# Reading a nanobody interface on a HicB-like antitoxin

The target is the HicB-like antitoxin of toxin-antitoxin system domain-containing protein, from Bacteria.

Target sequence: MKTVDAVADEIRFTTEWGGLIRYVFIPDPFVSEDVGHRVTRDEAISYVRENLERYRSEARAQHGDDSREKIVILARPSGEGGRSRLED

Starting nanobody, numbered straight along the chain: QVQLVESGGGLVQAEGSLRLSCLVSGDISSNYILGWYRQAPGKQREFVARIYSNGYTSYADSVRGRFTISKDNSKKTLYLQMGSLQPEDTAVYYCRLLSDDDYWGQGTQVTVSS

Here is the predicted structure of the unmutated complex.
């Protein structure tokens, strides 16, 4: 079952791969980047719902089938205008 | 078991600055979301800022450009640098950790006087 919602204010959906149920979180900047402009929470939810398999496939490819992580945070390569890079 | 302890709140004049800290104790998974939320009297708790374990950040529109969320992994501490404070920022500020479970701190009061 793939449900898109904003839990508190996060954009997430529930999915399954590799035998595990996972909660995939989409950081806010990614939806705005994909749409091409800033979006409201409701717009972000609608966009993700309409493009669910694309986001699921992106997350699955990044984390692999053998990962045991229940929480999956979508990641994209850093670039100019992107998020600050963390030191470990 | 995880505990979150906020500190750094207090009374500050409008246009002033304040830095909140949240100490995270206990073992957490490598994937998590840390955030700040606030609740003013008579209002619902609202999102302020969050930082993902992979470094992405997000801000409420009302604080974008004035507040900066950050973390120091070596000190296991989440920060919220608050600048250009206004009376409307007055609230109890809560630290939140979403990992395997959803954890909340006890809150720290921020009061901005005019």
């Amino acid at each position: 079952m793939k449900t898109v919602d904003a839990v508190a204010d996060e954009i997430r959906f529930t999915t399954e791969w590799g035998g595990l149920i996972r909660y995939v979180f989409i950081p806010d900047p990614f939806v705005s980047e994909d749409v091409g402009h800033r979006v409201t929470r409701d717009e972000a939810i609608s966009y993700v719902r309409e493009n669910l398999e694309r986001y699921r496939s992106e997350a699955r490819a990044q984390h692999g089938d053998d990962s045991r992580e229940k929480i999956v945070i979508l990641a994209r390569p850093s670039g100019e205008g992107g998020r600050s890079r963390l030191e470990d | 078991q995880v505990q979150l302890v906020e500190s750094g709140g207090g009374l500050v004049q409008a246009e002033g600055s304040l830095r909140l800290s949240c100490l995270v104790s206990g073992d957490i998974s490598s994937n998590y979301i840390l955030g700040w939320y606030r609740q003013a009297p008579g209002k619902q708790r609202e999102f302020v800022a969050r930082i993902y374990s992979n470094g992405y950040t997000s801000y409420a529109d009302s604080v974008r450009g004035r507040f900066t969320i950050s973390k120091d992994n070596s000190k296991k501490t989440l920060y919220l640098q608050m600048g250009s404070l206004q009376p409307e920022d007055t609230a109890v500020y809560y630290c939140r950790l979403l990992s395997d479970d959803d954890y909340w701190g006890q809150g720290t009061q921020v009061t901005v006087s005019s």

The structures and effects described here come from a prediction model, not from measurements, and may not reflect real binding.

## The acidic residues D9, E10 and D28

The first design paired S58Y in CDR2 with S99D in CDR3, and it was predicted to bind worse than the starting design, which stayed the baseline. In that baseline, the binder's S58 hydrogen-bonded to the target's D28 and packed against it, while S99 only grazed I71. The new design had no reliably predicted placement on the target, so there were no new contacts to read. One possible cost is the loss of the small polar partner for D28, but the two swaps cannot be separated.

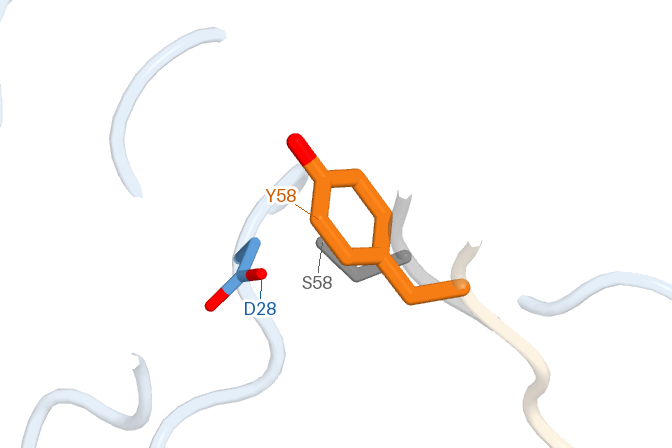
Close-up of S58Y, with the old side chain in gray, the new one in orange and the target's D28 in blue. In every panel, a dashed line is a polar contact in that particular model; the text goes by what most predictions agree on, which may be fewer bonds.

The next design combined R50K in CDR2 with D100L in CDR3. The calculation favored it strongly, and it became the new baseline. R50 had formed salt bridges with the target's D9 and D28; K50 kept the one to D28 and formed another with E10. At position 100, an aspartate that had barely met I71 gave way to a leucine packed on Y23 and I71. The binder also shifted its pose, so the gain cannot be assigned to either swap. A plausible reading is that a greasy side chain suits Y23 and I71 better than a charged one.

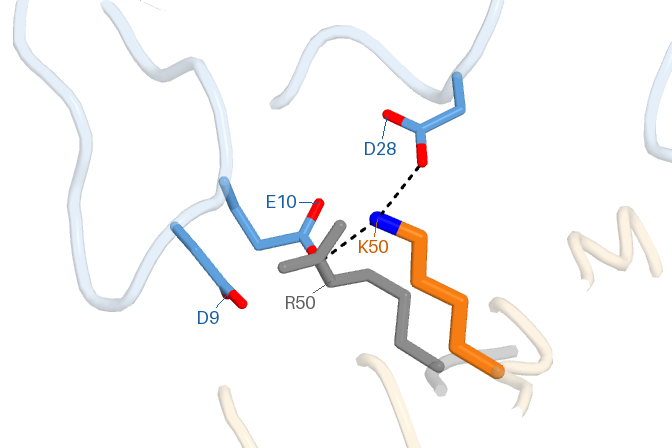
Close-up of R50K beside the target's acidic residues D9, E10 and D28.

From this baseline, K50R was tried together with I33H in CDR1. The pair was expected to reduce affinity greatly, and the baseline stayed. On paper the contacts looked good: R50 kept the salt bridges to E10 and D28 and added one to D9, and H33 still packed on E10 and F25 while also reaching I73. The contacts therefore do not explain the drop. Replacing a greasy isoleucine with a more polar histidine beside F25 may have carried a cost.

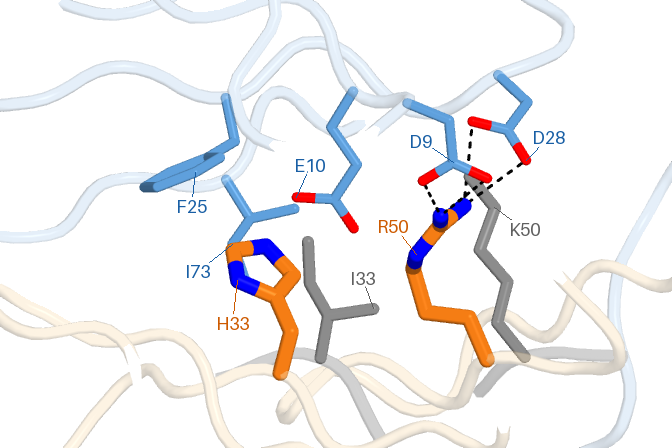
Close-up of K50R and I33H, with the target's D9, E10, F25, D28 and I73.

## CDR1 along the I71 strand

N31L in CDR1 and L100K in CDR3 came next, and this design was predicted to bind far worse, leaving the baseline unchanged. The binder's N31 had hydrogen-bonded to the target's E69 and to the backbone of I71, and had packed on I71 and I73. L31 made none of those contacts and packed on A75 instead. K100 lost the leucine's packing on Y23 and I71. The pose moved as well. Leucine cannot make side-chain hydrogen bonds, which may be part of the problem.

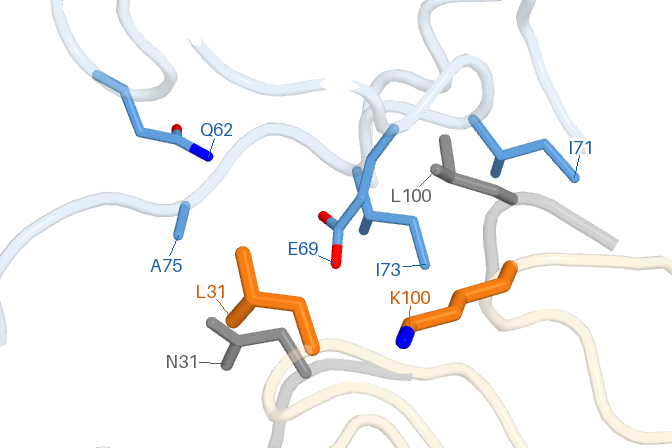
Close-up of N31L and L100K, with the old binder laid onto the new pose and the target's E69, I71, I73 and A75 drawn.

Another design put a large aromatic at the same place, N31W, alongside D102R in CDR3. It too was strongly disfavored by the calculation, and the baseline held. W31 packed on the target's E69, I71 and I73, so there was no shortage of surface contact. What went missing was the pair of hydrogen bonds to E69 and the I71 backbone. R102 packed on A8, which D102 had only brushed. The likely lesson is that packing alone does not replace asparagine's polar contacts, though D102R and a shifted pose blur it.

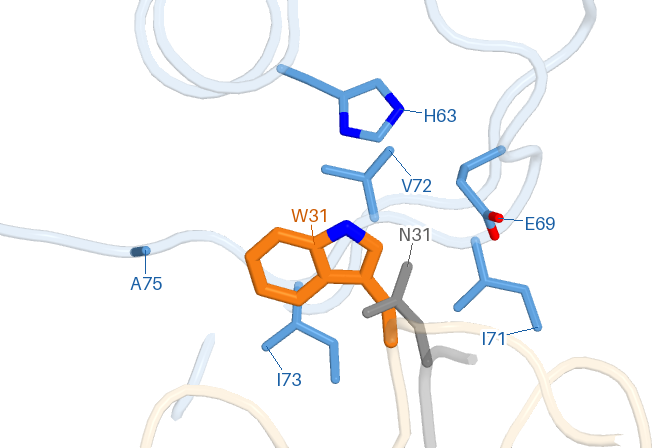
Close-up of N31W over the target's E69, I71 and I73.

N31F was then joined with Y56D in CDR2. This design was also expected to bind far worse, and it was not carried forward. F31 only skimmed I71, with the asparagine's hydrogen bonds gone. Y56 had packed on the target's P27, F30 and A75 and hydrogen-bonded to the backbone of R76; D56 lost all of this and sat loosely near E80, G81 and G82. A small, charged aspartate is a poor stand-in for an aromatic ring against proline and phenylalanine. Both swaps gave up contacts, so the blame may be shared.

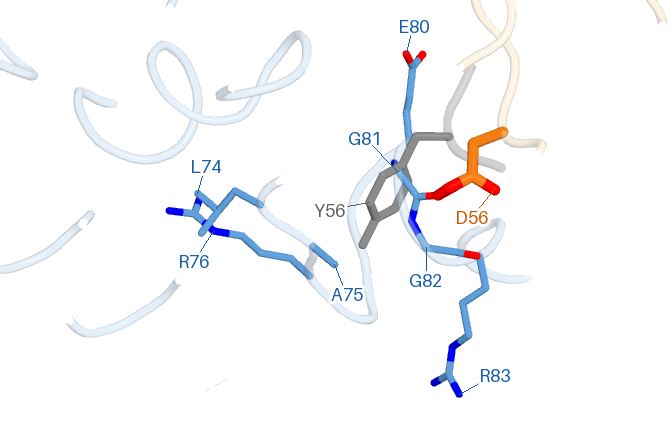
Close-up of Y56D near the target's A75, R76, E80, G81 and G82.

## CDR3 against F25, and its CDR2 neighbors

G55R in CDR2 and L98K in CDR3 formed the next design, which was predicted to bind worse than the baseline. R55 found a salt bridge with D88, the last residue of the target chain, where G55 had made no steady contact. L98, however, had packed on A8, E10 and F25, and K98 kept only F25 while bringing its positive charge close to the target's R12. That repulsion is a plausible cost, and the new salt bridge evidently did not make up for the design's losses.

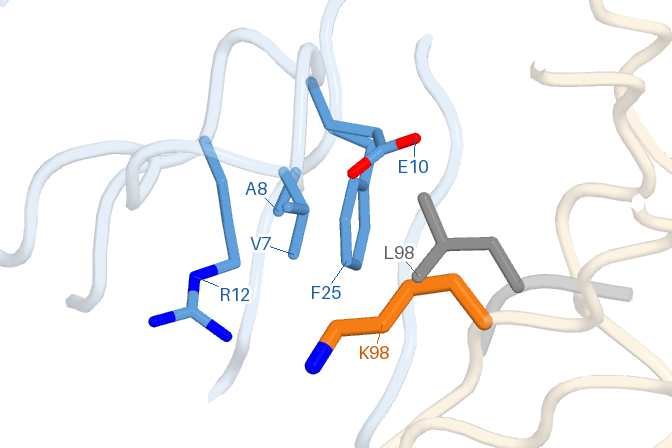
Close-up of L98K among the target's A8, E10, R12 and F25.

Y52E in CDR2 was tested with L100F in CDR3. The calculation disfavored the pair by a wide margin, so the baseline remained. Y52 had packed on the target's P27 and I73 and hydrogen-bonded to E10 and to the backbone of D28. The new design could not be placed with confidence, so its contacts are unknown. Putting a negative glutamate where the tyrosine had met E10 would be expected to cause repulsion, but the effect of F100 cannot be told apart.

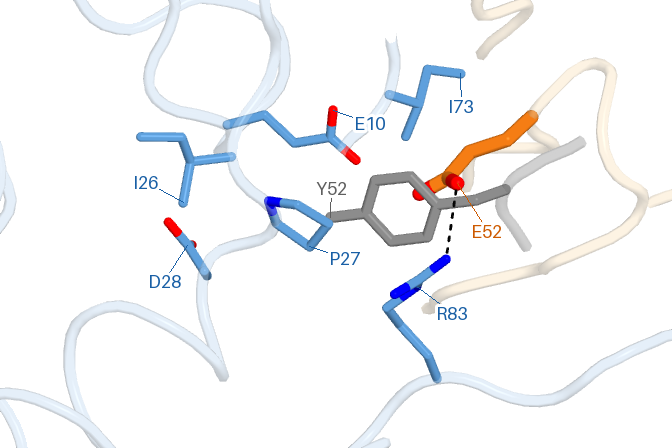
Close-up of Y52E with the target's E10, P27, D28 and I73.

A design with Y32P in CDR1 and L98V in CDR3 was expected to hurt binding, and it was set aside. Y32 had barely met I73, and P32 met nothing steadily. V98 still reached A8, E10 and F25, but only lightly, where L98 had packed firmly. Valine is smaller than leucine, so it may simply fill less of this space. The proline could also have disturbed the CDR1 loop.

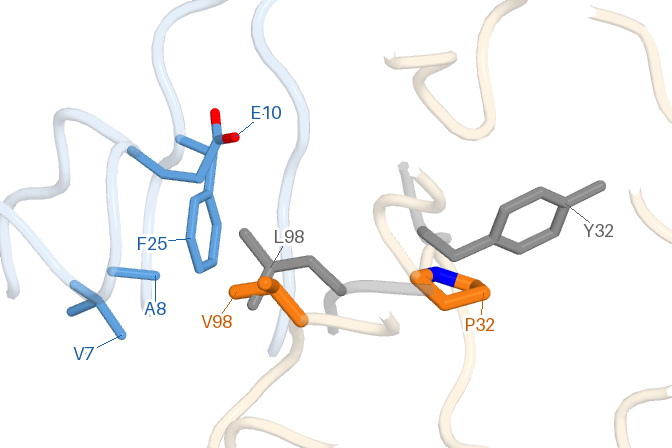
Close-up of L98V and Y32P, with the target's V7, A8, E10 and F25.

Y56F in CDR2 and R96D in CDR3 followed, and the prediction was far worse binding, with no change of baseline. F56 kept an aromatic ring and its packing on P27, but lost the hydrogen bond to the R76 backbone and the packing on F30 and A75. R96 had formed a salt bridge with the target's D9, along with a hydrogen bond to the backbone of A8; D96 made no steady contact. Reversing the charge near D9 is a likely penalty, while the missing tyrosine hydroxyl may add to it.

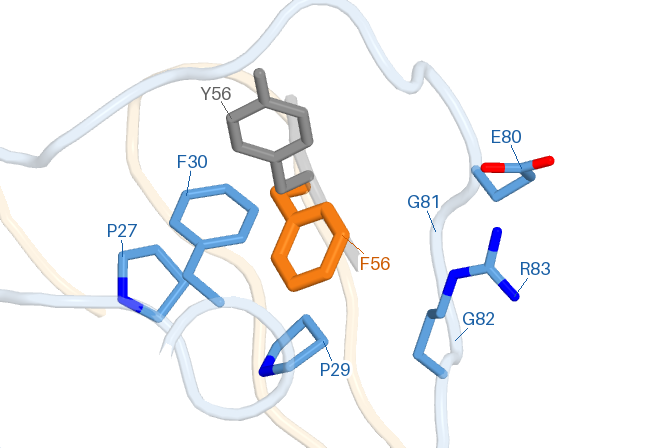
Close-up of Y56F near the target's P27, F30 and G82.

R96M was tried with G55L in CDR2, and this design was also predicted to bind worse, though not by as wide a margin as a large drop. L55, like G55, made no steady contact with the target. M96 lost the arginine's salt bridge to D9 and its contacts with A8. Methionine has no charge to offer D9, which probably contributed, although an exposed leucine at 55 may have mattered too.

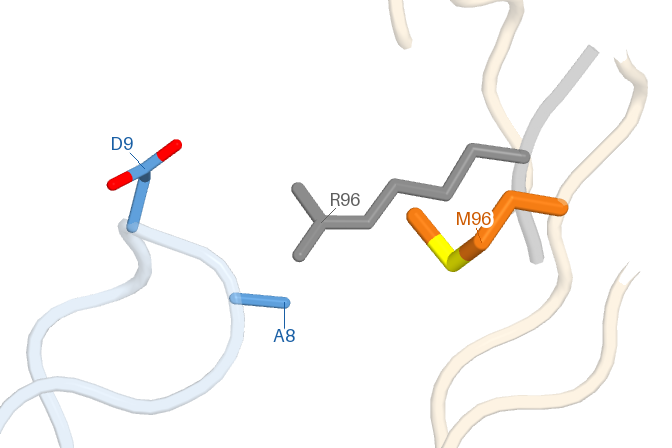
Close-up of R96M beside the target's A8 and D9.

## The P27–P29 stretch and the G79–S84 segment

S58Y appeared again, now on the K50 and L100 background and paired with S29Y in CDR1. This design was expected to enhance affinity, and it became the new baseline. Y29 packed on the target's I71, which S29 had only touched. Y58 gave up the serine's hydrogen bond to D28 but packed on P27 and P29. Tyrosine rings often suit prolines, which may explain part of the gain. The earlier S58Y design had a different partner and background, so its poorer result does not isolate this swap.

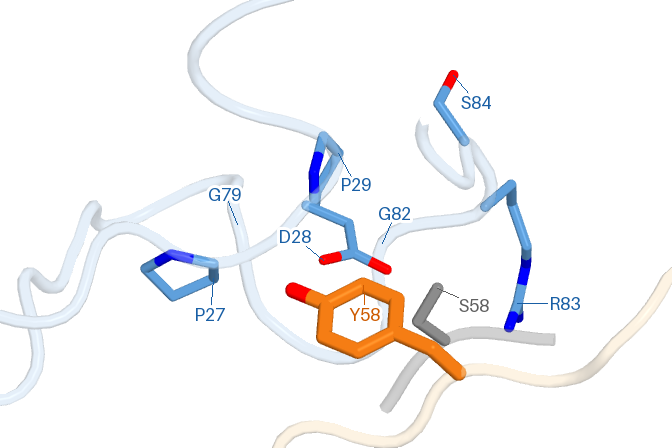
Close-up of S58Y over the target's P27, D28 and P29.

Next came T57K in CDR2 with D102S in CDR3. The calculation favored this design as well, and both swaps were carried forward. Their own contacts hardly changed: position 57 still only brushed G82, and position 102 still only brushed A8. Nearby, Y58 gained a hydrogen bond to the backbone of G79 and packing on S84. The direct contacts do not explain the improvement, and neither swap can be credited alone.

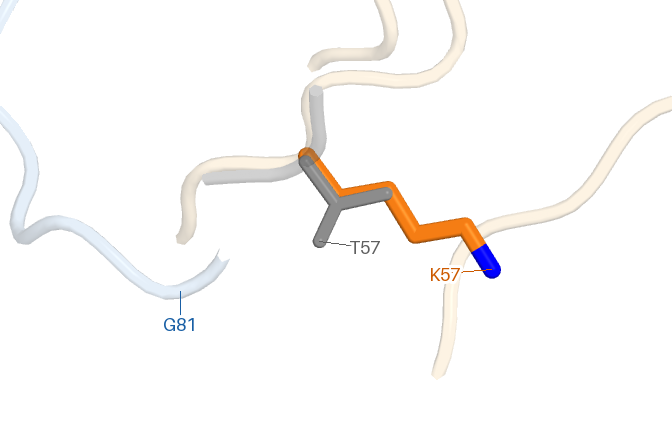
Close-up of T57K near the target's G81.

## Fine fit across CDR1, CDR2 and CDR3

S30H in CDR1 and L98F in CDR3 were combined on the new baseline, and the design was predicted to bind far worse. H30 packed on the target's E69 but lost the serine's hydrogen bond to it. F98 packed on the same residues as L98: V7, E10 and F25. Those contacts do not account for so large a drop. The bulkier phenylalanine may fit less comfortably, but that remains a guess.

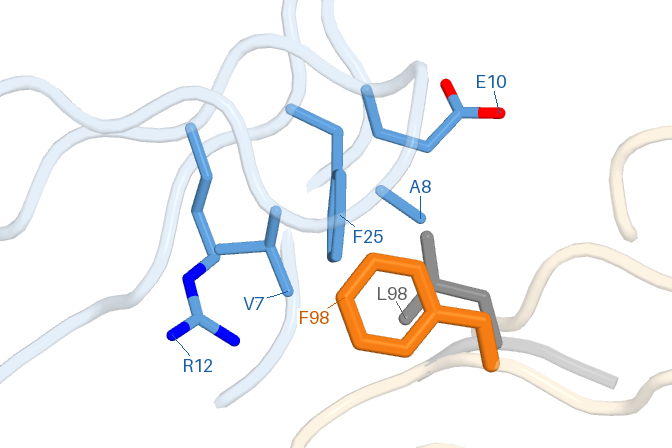
Close-up of L98F against the target's V7, E10 and F25.

Y56R in CDR2 and L100I in CDR3 gave another design expected to reduce affinity sharply, so the baseline was kept. R56 preserved the hydrogen bond to the R76 backbone and packed on F30, but lost the tyrosine's packing on P27, A75, G79 and E80. I100 retained the packing on Y23 and I71 and the backbone hydrogen bond to R12. The visible losses at these two positions were therefore at 56, where an aromatic ring seems to matter.

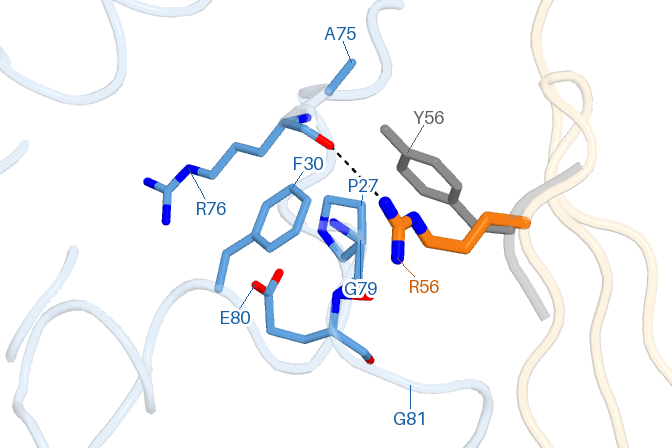
Close-up of Y56R among the target's P27, F30, A75, R76 and G79.

Y59K in CDR2 was paired with S99D in CDR3, and the result was a predicted loss of binding, with the baseline unchanged. Y59 had made a hydrogen bond through its own backbone to S84; K59 packed on L86 instead. S99 had likewise used its backbone to hydrogen-bond to R12, and D99 only brushed R12, F25 and I71. Losing these two anchors may explain the decline, but the swaps were not tested apart.

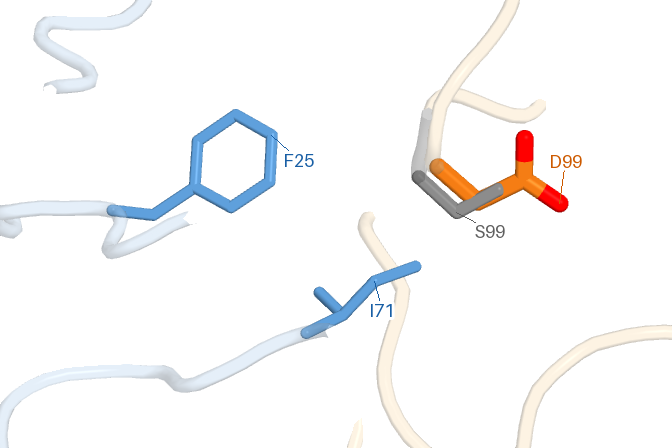
Close-up of S99D near the target's F25 and I71.

## The assembled interface

The best design overall was the baseline carrying S29Y, R50K, T57K, S58Y, D100L and D102S. It was predicted to bind far better than the starting design.

Best design: QVQLVESGGGLVQAEGSLRLSCLVSGDIYSNYILGWYRQAPGKQREFVAKIYSNGYKYYADSVRGRFTISKDNSKKTLYLQMGSLQPEDTAVYYCRLLSLDSYWGQGTQVTVSS

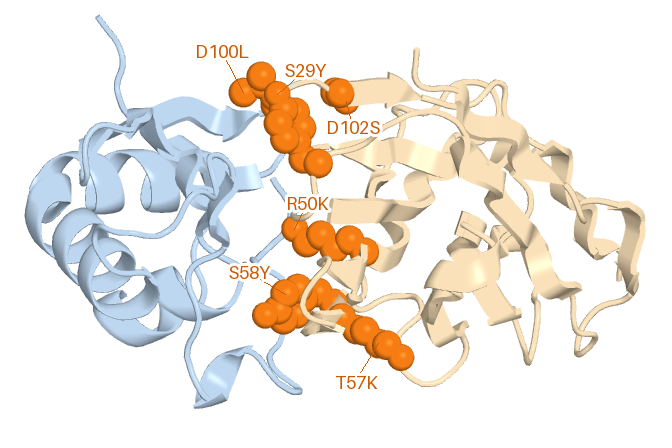
The whole complex, with the target in pale blue, the binder in pale orange and the side chains that differ from the start as orange spheres.

## What this target wants from a binder

The predictions favor a binder that matches a mixed surface: acidic residues beside greasy strands and prolines. In CDR2, K50 answers E10 and D28, although arginine was tested there only alongside another swap or in the starting pose. Y52 and Y56 supply rings for P27 along with polar contacts. At 56, phenylalanine kept the ring and arginine kept the hydrogen bond, yet both designs fell far behind, which suggests tyrosine is valued for both. Y58 adds packing on P27 and P29.

In CDR1, N31 looks important for its hydrogen bond to the I71 backbone: leucine, tryptophan and phenylalanine all lost it, and all three designs were strongly disfavored. I33 offers a greasy face to F25, and Y29 does the same for I71.

In CDR3, leucine is the best-supported choice at 98, facing V7 and F25, since lysine, valine and phenylalanine all appeared in weaker designs. L100 suits Y23 and I71. R96 is worth keeping near A8 and D9.

The predictions advise against acidic side chains at 52, 56 and 96, and against a positive charge at 98, near R12. D99 also appeared only in disfavored designs. Because every design changed two positions at once, these are leanings to test, not settled rules.